A tyrosine flanked by leucines stands on a helix near the C-terminus of the target, a DUF2285 domain-containing protein from Paracoccus. Beside it runs a second leucine-rich helix with charged residues along its edge, and an N-terminal loop completes the site. The binder is a 66-residue miniprotein of three helices. Every structure and outcome described here is predicted by computation, and none has been measured.

The target sequence: MQRLPLIENREPAMAREFQDQPPAGDEPTSYDKEQLTLYLRLLDADRDGAGWQEAFEIIFGIDPSEHPERAEKVFTSHLDRAKWLASSGYLELLIAGRG

The starting binder: SKEERLERFKKTLYWFYENMMKNAPEGLKDEAREAFIEILEEVKEDYADDEEAVEVIEDVIEDVQQ

Computed backbone of the complex, before any changes:
């Protein structure tokens, strides 16, 4: 059964870099804007029920078995951030901007 | 297949939109819709050379603006 992310993504014009964890904060950041496609692919994989190792390799392009504890931390922190953005993250800017 | 992956992606885009709209305060629904559109415009740039993905993204953008 195919459960993996929806579409292949080519790297944007610049090399795409990611951090082990998205920067902390209660508002969306420039990092979050750069990683919007990655976040959507993570949400798609999560909604599809894909195993995290398979999703990680496809989405991040790195073999998770080389550093499995680090890879899992990268995967879960970015998925958590994506879920926050989908539920409330962008509203924090809207709420803060209402003066 | 690519068609199946695009259809799943489209459903995920709607899921994302519905979550933003569900959680947006009543006075901010229009702003939340615009923020979603801006998100998809950014994502569309990542798929600029994939006409089918762009079409899916544009279809969702057009649909939420009705």
């Amino acid at each position: 059964m195919q459960r993996l992310p929806l579409i292949e993504n080519r790297e944007p014009a610049m090399a795409r870099e990611f951090q082990d964890q998205p920067p902390a904060g209660d508002e969306p950041t420039s990092y979050d804007k750069e990683q919007l496609t990655l976040y959507l692919r993570l949400l798609d994989a999560d909604r599809d029920g894909a195993g995290w190792q398979e999703a990680f390799e496809i989405i991040f392009g790195i073999d998770p078995s080389e550093h499995p504890e680090r890879a899992e931390k990268v995967f879960t922190s970015h998925l958590d951030r994506a879920k926050w953005l989908a539920s409330s993250g962008y509203l924090e800017l809207l709420i803060a901007g209402r003066g | 297949s690519k068609e199946e992956r695009l259809e799943r992606f489209k459903k995920t885009l709607y899921w994302f939109y519905e979550n933003m709209m569900k959680n947006a305060p009543e006075g901010l629904k229009d702003e939340a819709r615009e923020a979603f559109i801006e998100i998809l415009e950014e994502v569309k740039e990542d798929y600029a050379d994939d006409e089918e993905a762009v079409e899916v993204i544009e279809d969702v953008i057009e649909d939420v603006q009705q």

In the starting model, the binder's first helix lays F9, L13 and F16 against target L40, while its R8 and T12 make polar contacts with target D44. The second helix brings I39 and V43 onto target L36, and I39 also reaches the tyrosine, target Y90. Each step edits the parent sequence, the best design so far, and its edits are carried forward only if the variant ranks better.

The first step, F9M/L13I/N23E, ranks far worse than the parent sequence. Binder F9 and L13 had both rested on target L40, and N23 had formed a hydrogen bond to the backbone of target S87. The variant cannot be placed on the target with confidence. Reshaping the hydrophobic side chains may spoil their fit, and glutamate cannot donate a hydrogen bond as asparagine can, but these effects are not separable.

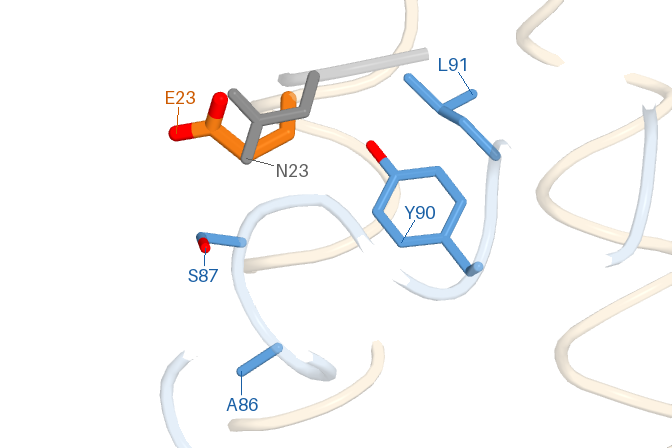
N23E is shown near target A86, S87, Y90 and L91, with the old side chain in gray, the new one in orange and the target's residues in blue. These views use one predicted model apiece and draw its polar contacts as dashes; the discussion ignores those that don't recur across predictions.

L13K, made alone, is computed to be highly unfavorable. The leucine had packed from the first helix onto target L40, and with lysine there is no reliable model of the complex. The likely cost is desolvation: a charged amine must give up water to lie against a leucine, which offers no polar partner in return.

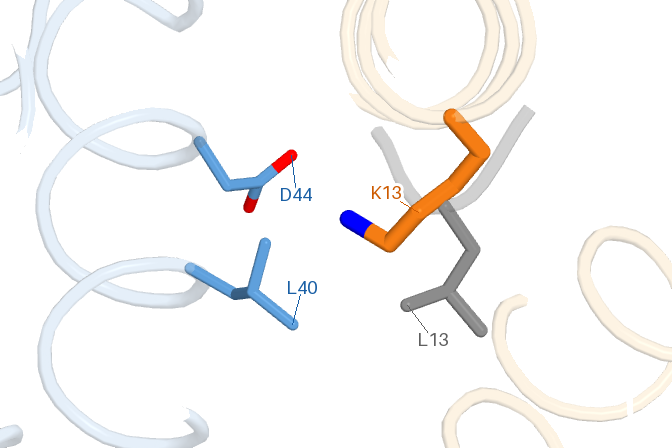
Binder edit L13K is shown beside target L40 and D44.

R8V/F16A/D46I ranks much worse. In the parent sequence, R8 forms a salt bridge with target D44, F16 nests among target L40, L43, L85 and A86, and D46 engages target R16 and T37. The edits remove both charges and the ring, and the binder's position becomes uncertain. Any of these losses could account for the result.

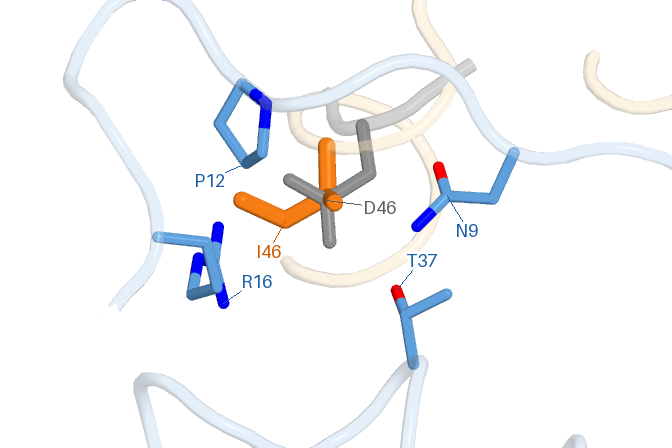
D46I is drawn with target N9, P12, R16 and T37, with the variant laid onto the parent's pose.

The next step, R5E/A35L/A48T, ranks better and becomes the parent sequence. On the second helix, A35 had only grazed target Y90, whereas leucine packs against both Y90 and L94. Binder F16 now reaches Y90 as well. E5 keeps the arginine's contact with target L6 but gives up target P5, and position 48 makes no lasting contact before or after. Added hydrophobic packing around the tyrosine is the most plausible benefit, although A35L is not tested alone.

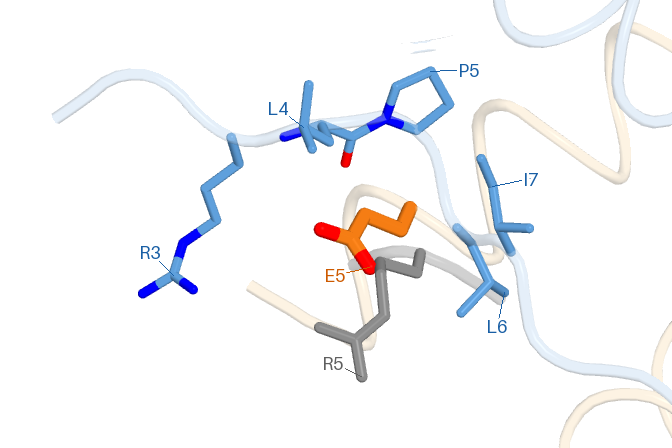
R5E is shown along the target's N-terminal stretch from R3 to I7.

Binder L40Y is computed to be strongly unfavorable. This second-helix leucine has no persistent contact with the target, and the tyrosine merely brushes the target's own L40. The effects appear elsewhere: binder T12 stops packing against target R47, and binder N19 and M20 rearrange their contacts around target A86. A bulkier, more polar side chain may disturb the packing between the binder's helices and so alter the face they present.

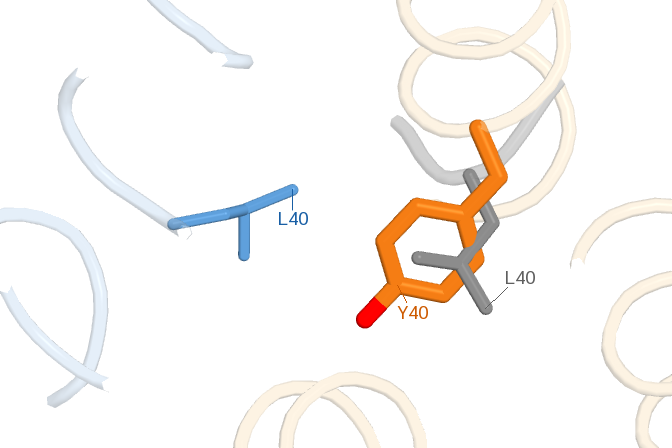
Binder edit L40Y is shown with the target's L40.

With K11G the design ranks better, and the glycine is carried forward. Position 11, on the first helix, lies just within reach of target R47 both before and after the edit. Removing a positive charge near an arginine could relieve repulsion, but glycine usually costs a helix some stability, and the contacts do not explain the gain.

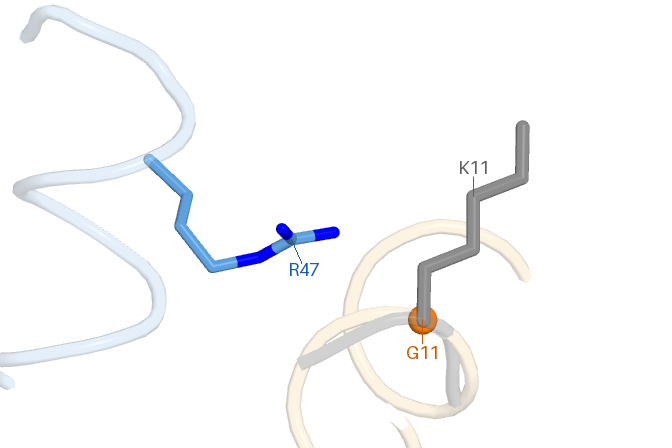
K11G is shown next to target R47.

F9L/V43A/A53R ranks far below the new parent sequence. Binder F9 and the third helix's A53 had both leaned on target I7, while V43 had covered target L36 and L40. No dependable pose emerges for the variant. Two hydrophobic side chains shrink and a small one becomes long and charged, so either lost packing or crowding near the target's loop could be responsible.

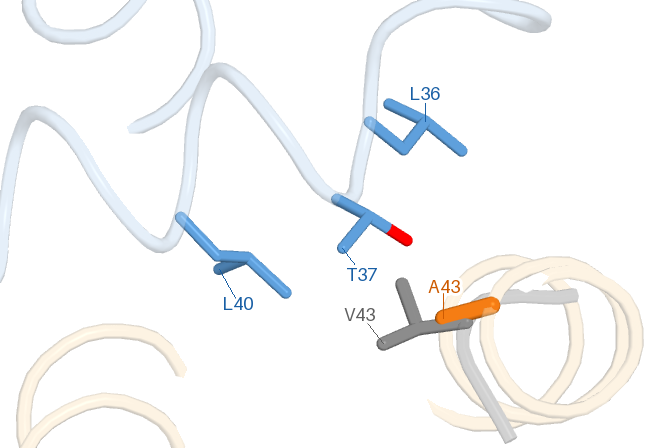
V43A is shown opposite target L36, T37 and L40.

The computation also finds E31T/A32I/V43S very unfavorable. Binder E31 had lain against target L94, and A32 had sat at the fringe of target L91 and L94. The new contacts are unknown because the complex is too uncertain. Serine at 43 would offer a hydroxyl to the target leucines that valine had covered. Together with the preceding step, this suggests a need for nonpolar bulk there, though neither step isolates the position.

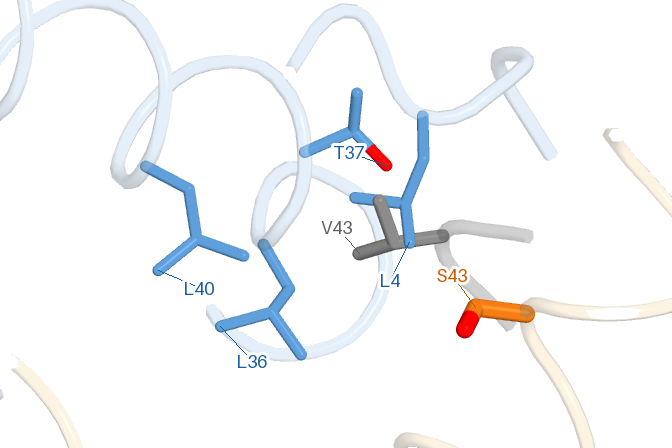
V43S is shown with target L4, L36, T37 and L40.

F16L/L28F/I39D ranks much worse. The F16 ring had spanned target L40, L43, L85, A86 and Y90, and leucine retains only A86. The other edits add contacts: F28 reaches target L94 as well as R98, and D39 forms a salt bridge with target K33 and replaces packing on Y90 with a hydrogen bond. These gains may be outweighed by the space left at position 16, or by the cost of holding a carboxylate against target L36.

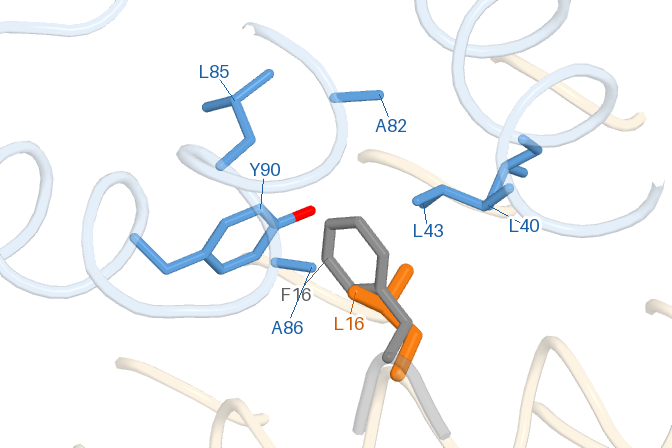
F16L is shown among target L40, L43, A82, L85, A86 and Y90.

On its own, F16Y is computed to be unfavorable. Tyrosine still meets target L40, L43 and A86 but loses L85 and Y90, and binder N19 and M20 lose their contacts with target A86. The only chemical difference is a hydroxyl at the tip of the ring. This largely nonpolar pocket probably has neither the room nor a suitable partner for it.

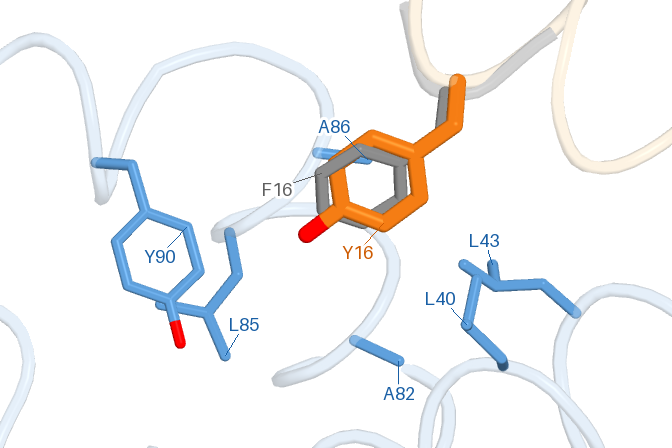
F16Y is shown in the pocket lined by target L40, L43, A82, L85, A86 and Y90.

Combining K2R/N23M/L35Y gives a design that ranks far worse. Position 2 stays clear of the target. Methionine at 23 touches target S87 but cannot reproduce the asparagine's hydrogen bond to its backbone. Y35 keeps target Y90 and L94 and adds L93, while binder F16 parts from Y90, and N19 and M20 lose contacts with target A86. The missing hydrogen bond and an oversized ring at 35 are both plausible causes.

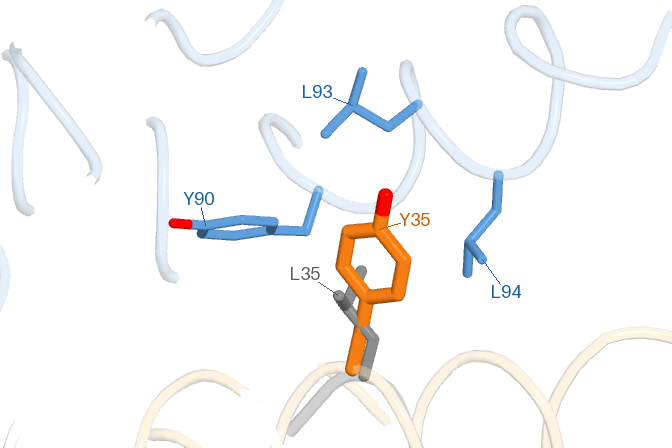
L35Y is shown against target Y90, L93 and L94.

L35F/D46S/D50V is computed to be unfavorable by a wide margin. F35 trades target L94 for L93, and target Y90 loses binder F16 and I39 while taking up hydrogen bonds to the backbone of binder M20 and A24. S46 preserves the hydrogen bond to target T37 but loses the salt bridge with R16, and V50 settles against target I7. Both aromatic replacements at 35 thus coincide with altered packing around Y90, a hint that leucine fits better, although the lost charge may also matter here.

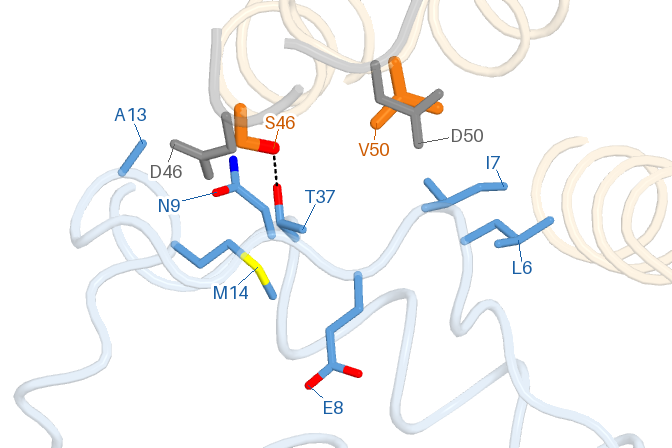
D46S and D50V are shown near target residues L6 to N9, A13, M14 and T37.

T12Q/A24Y/D46E ranks far worse than the parent sequence. Binder T12 had fitted closely against target L43, D44 and R47, with hydrogen bonds to the charged pair. A24 had touched target L91, and D46 had engaged target R16 and T37. Every replacement is larger, and no trustworthy arrangement of the complex results. Glutamine remains polar and glutamate remains acidic, but their extra length may carry those groups past their partners, and the tyrosine may simply lack room.

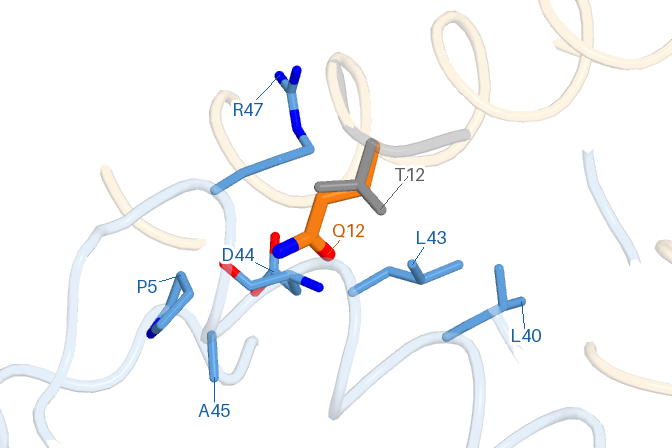
T12Q, with the variant superposed on the parent's pose, is shown with target P5, L40, L43, D44, A45 and R47.

For F9H/A24L/V43L, the computed result is strongly unfavorable. The binder shifts on the target. H9 forms a hydrogen bond with target D44 in place of the phenylalanine's packing on I7, position 24 loses target L91, and position 43 moves from target L36 and L40 to T37 and R41. Binder D46 gains a salt bridge with target R41, but T12 and F16 lose part of their packing. The new polar contacts appear to belong to a poorer overall fit, and the shift cannot be assigned to one edit.

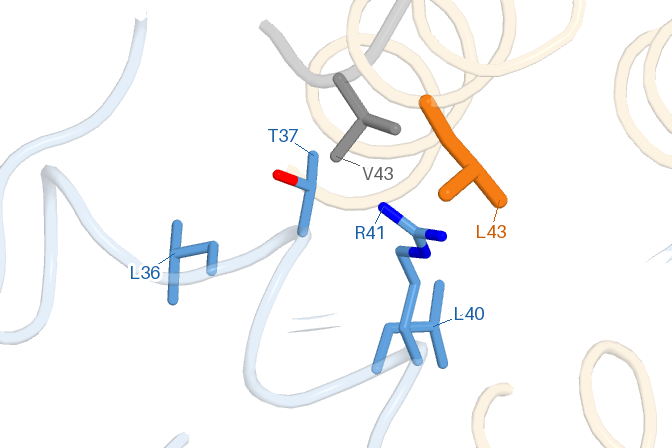
V43L is shown with target L36, T37, L40 and R41.

F16L/L35K/E42Y ranks much worse as well. Once more, leucine at 16 holds only target A86, and binder T12 comes away from target L43. K35 still lies along target Y90 and L94, though it brings a charge to that nonpolar surface. Y42 replaces a salt bridge to target K33 with a hydrogen bond and adds packing on L36. The same losses now accompany F16L in different combinations, which supports the inference that the pocket needs the reach of a phenyl ring.

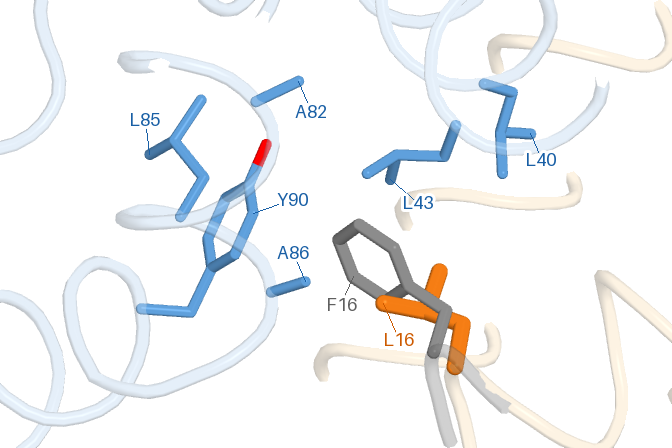
F16L is drawn with the surrounding target residues L40, L43, A82, L85, A86 and Y90.

E42I ranks about level with the parent sequence and is not retained. Isoleucine gives up the salt bridge to target K33 but still packs against that lysine and adds target L36, while binder F16 loses touch with target Y90. Nonpolar contact may compensate for the ion pair, or the pair may contribute little, as is common for salt bridges exposed to water.

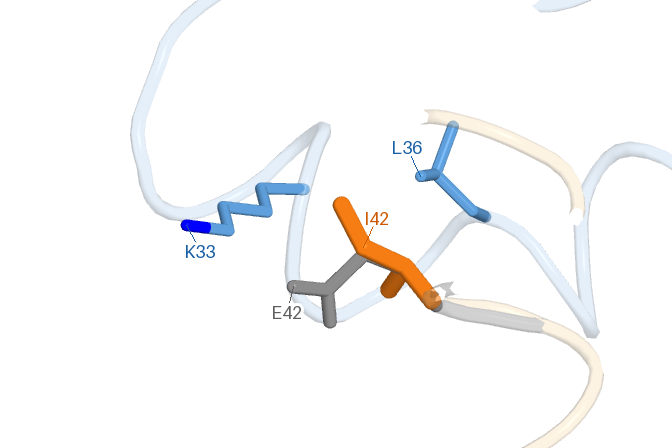
E42I is shown beside target K33 and L36.

K2R/E5P/E55K is computed to be favorable, and all three edits enter the parent sequence. Binder E5 had only skimmed the target's N-terminal loop, whereas the new proline packs against target P5, and binder R8 gains a hydrogen bond to that target residue's backbone. R2 lightly touches target I7, and position 55 remains away from the interface. Proline is often tolerated in the first turn of a helix and may help seat this end against the loop, but the step also makes the binder more positive, and the contributions cannot be separated.

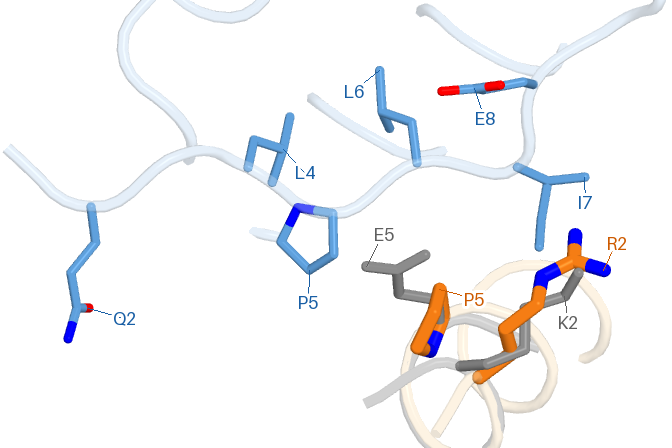
E5P and K2R are shown near target Q2 and residues L4 to E8.

Against this parent sequence, E42G/E45I/T48R ranks worse. Binder E42, which by now packs against target K33 and L36, loses both on becoming glycine, and neighboring V43 also lets go of L36. Position 45 loses a backbone hydrogen bond with target R10, while position 48 still has no stable partner. Since isoleucine was tolerated at 42, having a side chain there may matter more than its charge, although the other edits could share the cost.

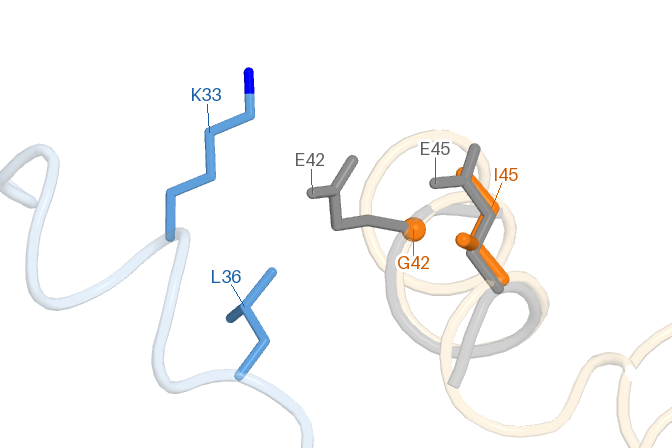
E42G and E45I are shown with target K33 and L36.

P5L/W15I/E45L is computed to be highly unfavorable. The indole of binder W15 had stretched across target L43, R47 and A86, and isoleucine reaches only R47. Leucine at 5 maintains the contact with target P5, but L45 loses the backbone hydrogen bond with target R10, as I45 did. The loss of a broad ring bridging both target helices is a likely explanation, with a possible contribution from the other positions.

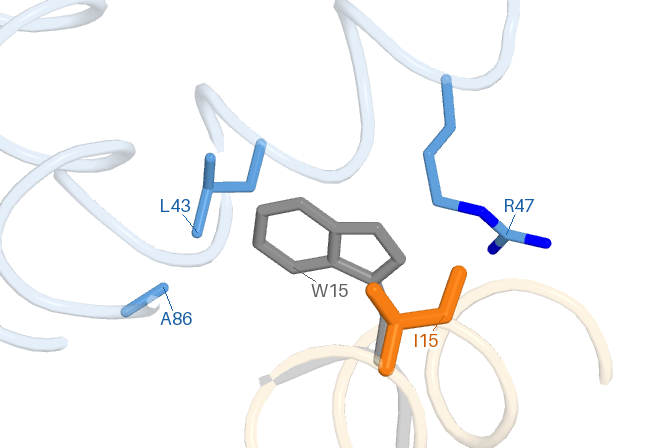
W15I is shown with target L43, R47 and A86.

The best design overall is the one produced by K2R/E5P/E55K. It differs from the starting binder by K2R/R5P/K11G/A35L/A48T/E55K, ranks far better than that sequence, and has a confidently predicted interface.

The final binder: SREEPLERFKGTLYWFYENMMKNAPEGLKDEARELFIEILEEVKEDYTDDEEAVKVIEDVIEDVQQ

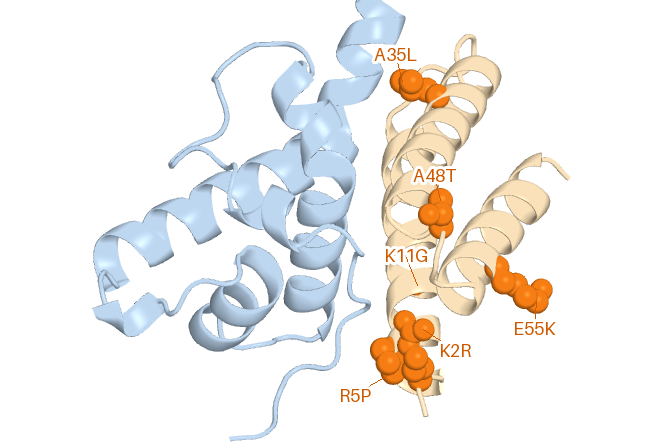
The whole final complex is shown with the target in pale blue, the binder in pale orange and the side chains that differ from the start as orange spheres.

The predictions favor a binder that covers the target's leucines with closely fitted nonpolar side chains. On the first helix, that means phenylalanine at 16 in the pocket formed by target L40, L43, L85 and A86, and leucine at 13 against target L40. Single edits support both preferences. Evidence from combined edits also points to tryptophan at 15, phenylalanine at 9 against target I7, and an aliphatic run on the second helix: L35 on target Y90 and L94, I39 between target Y90 and L36, and V43 over target L36 and L40.

Around this core, the favored models place polar groups with the reach to meet their partners: binder T12 at target D44 and R47, R8 at target D44 and D48, N23 at the backbone of target S87, and D46 at target T37. They keep a small residue at 24, accommodate proline at 5, prefer glycine to lysine at 11, and accept glutamate or isoleucine at 42. They disfavor lysine at 13 and tyrosine at binder positions 16 and 40. Less certainly, they also count against smaller side chains at 15 and 16, aromatic rings at 35, charges at 35 and 39, and departures from valine at 43, even where a variant gains new contacts elsewhere.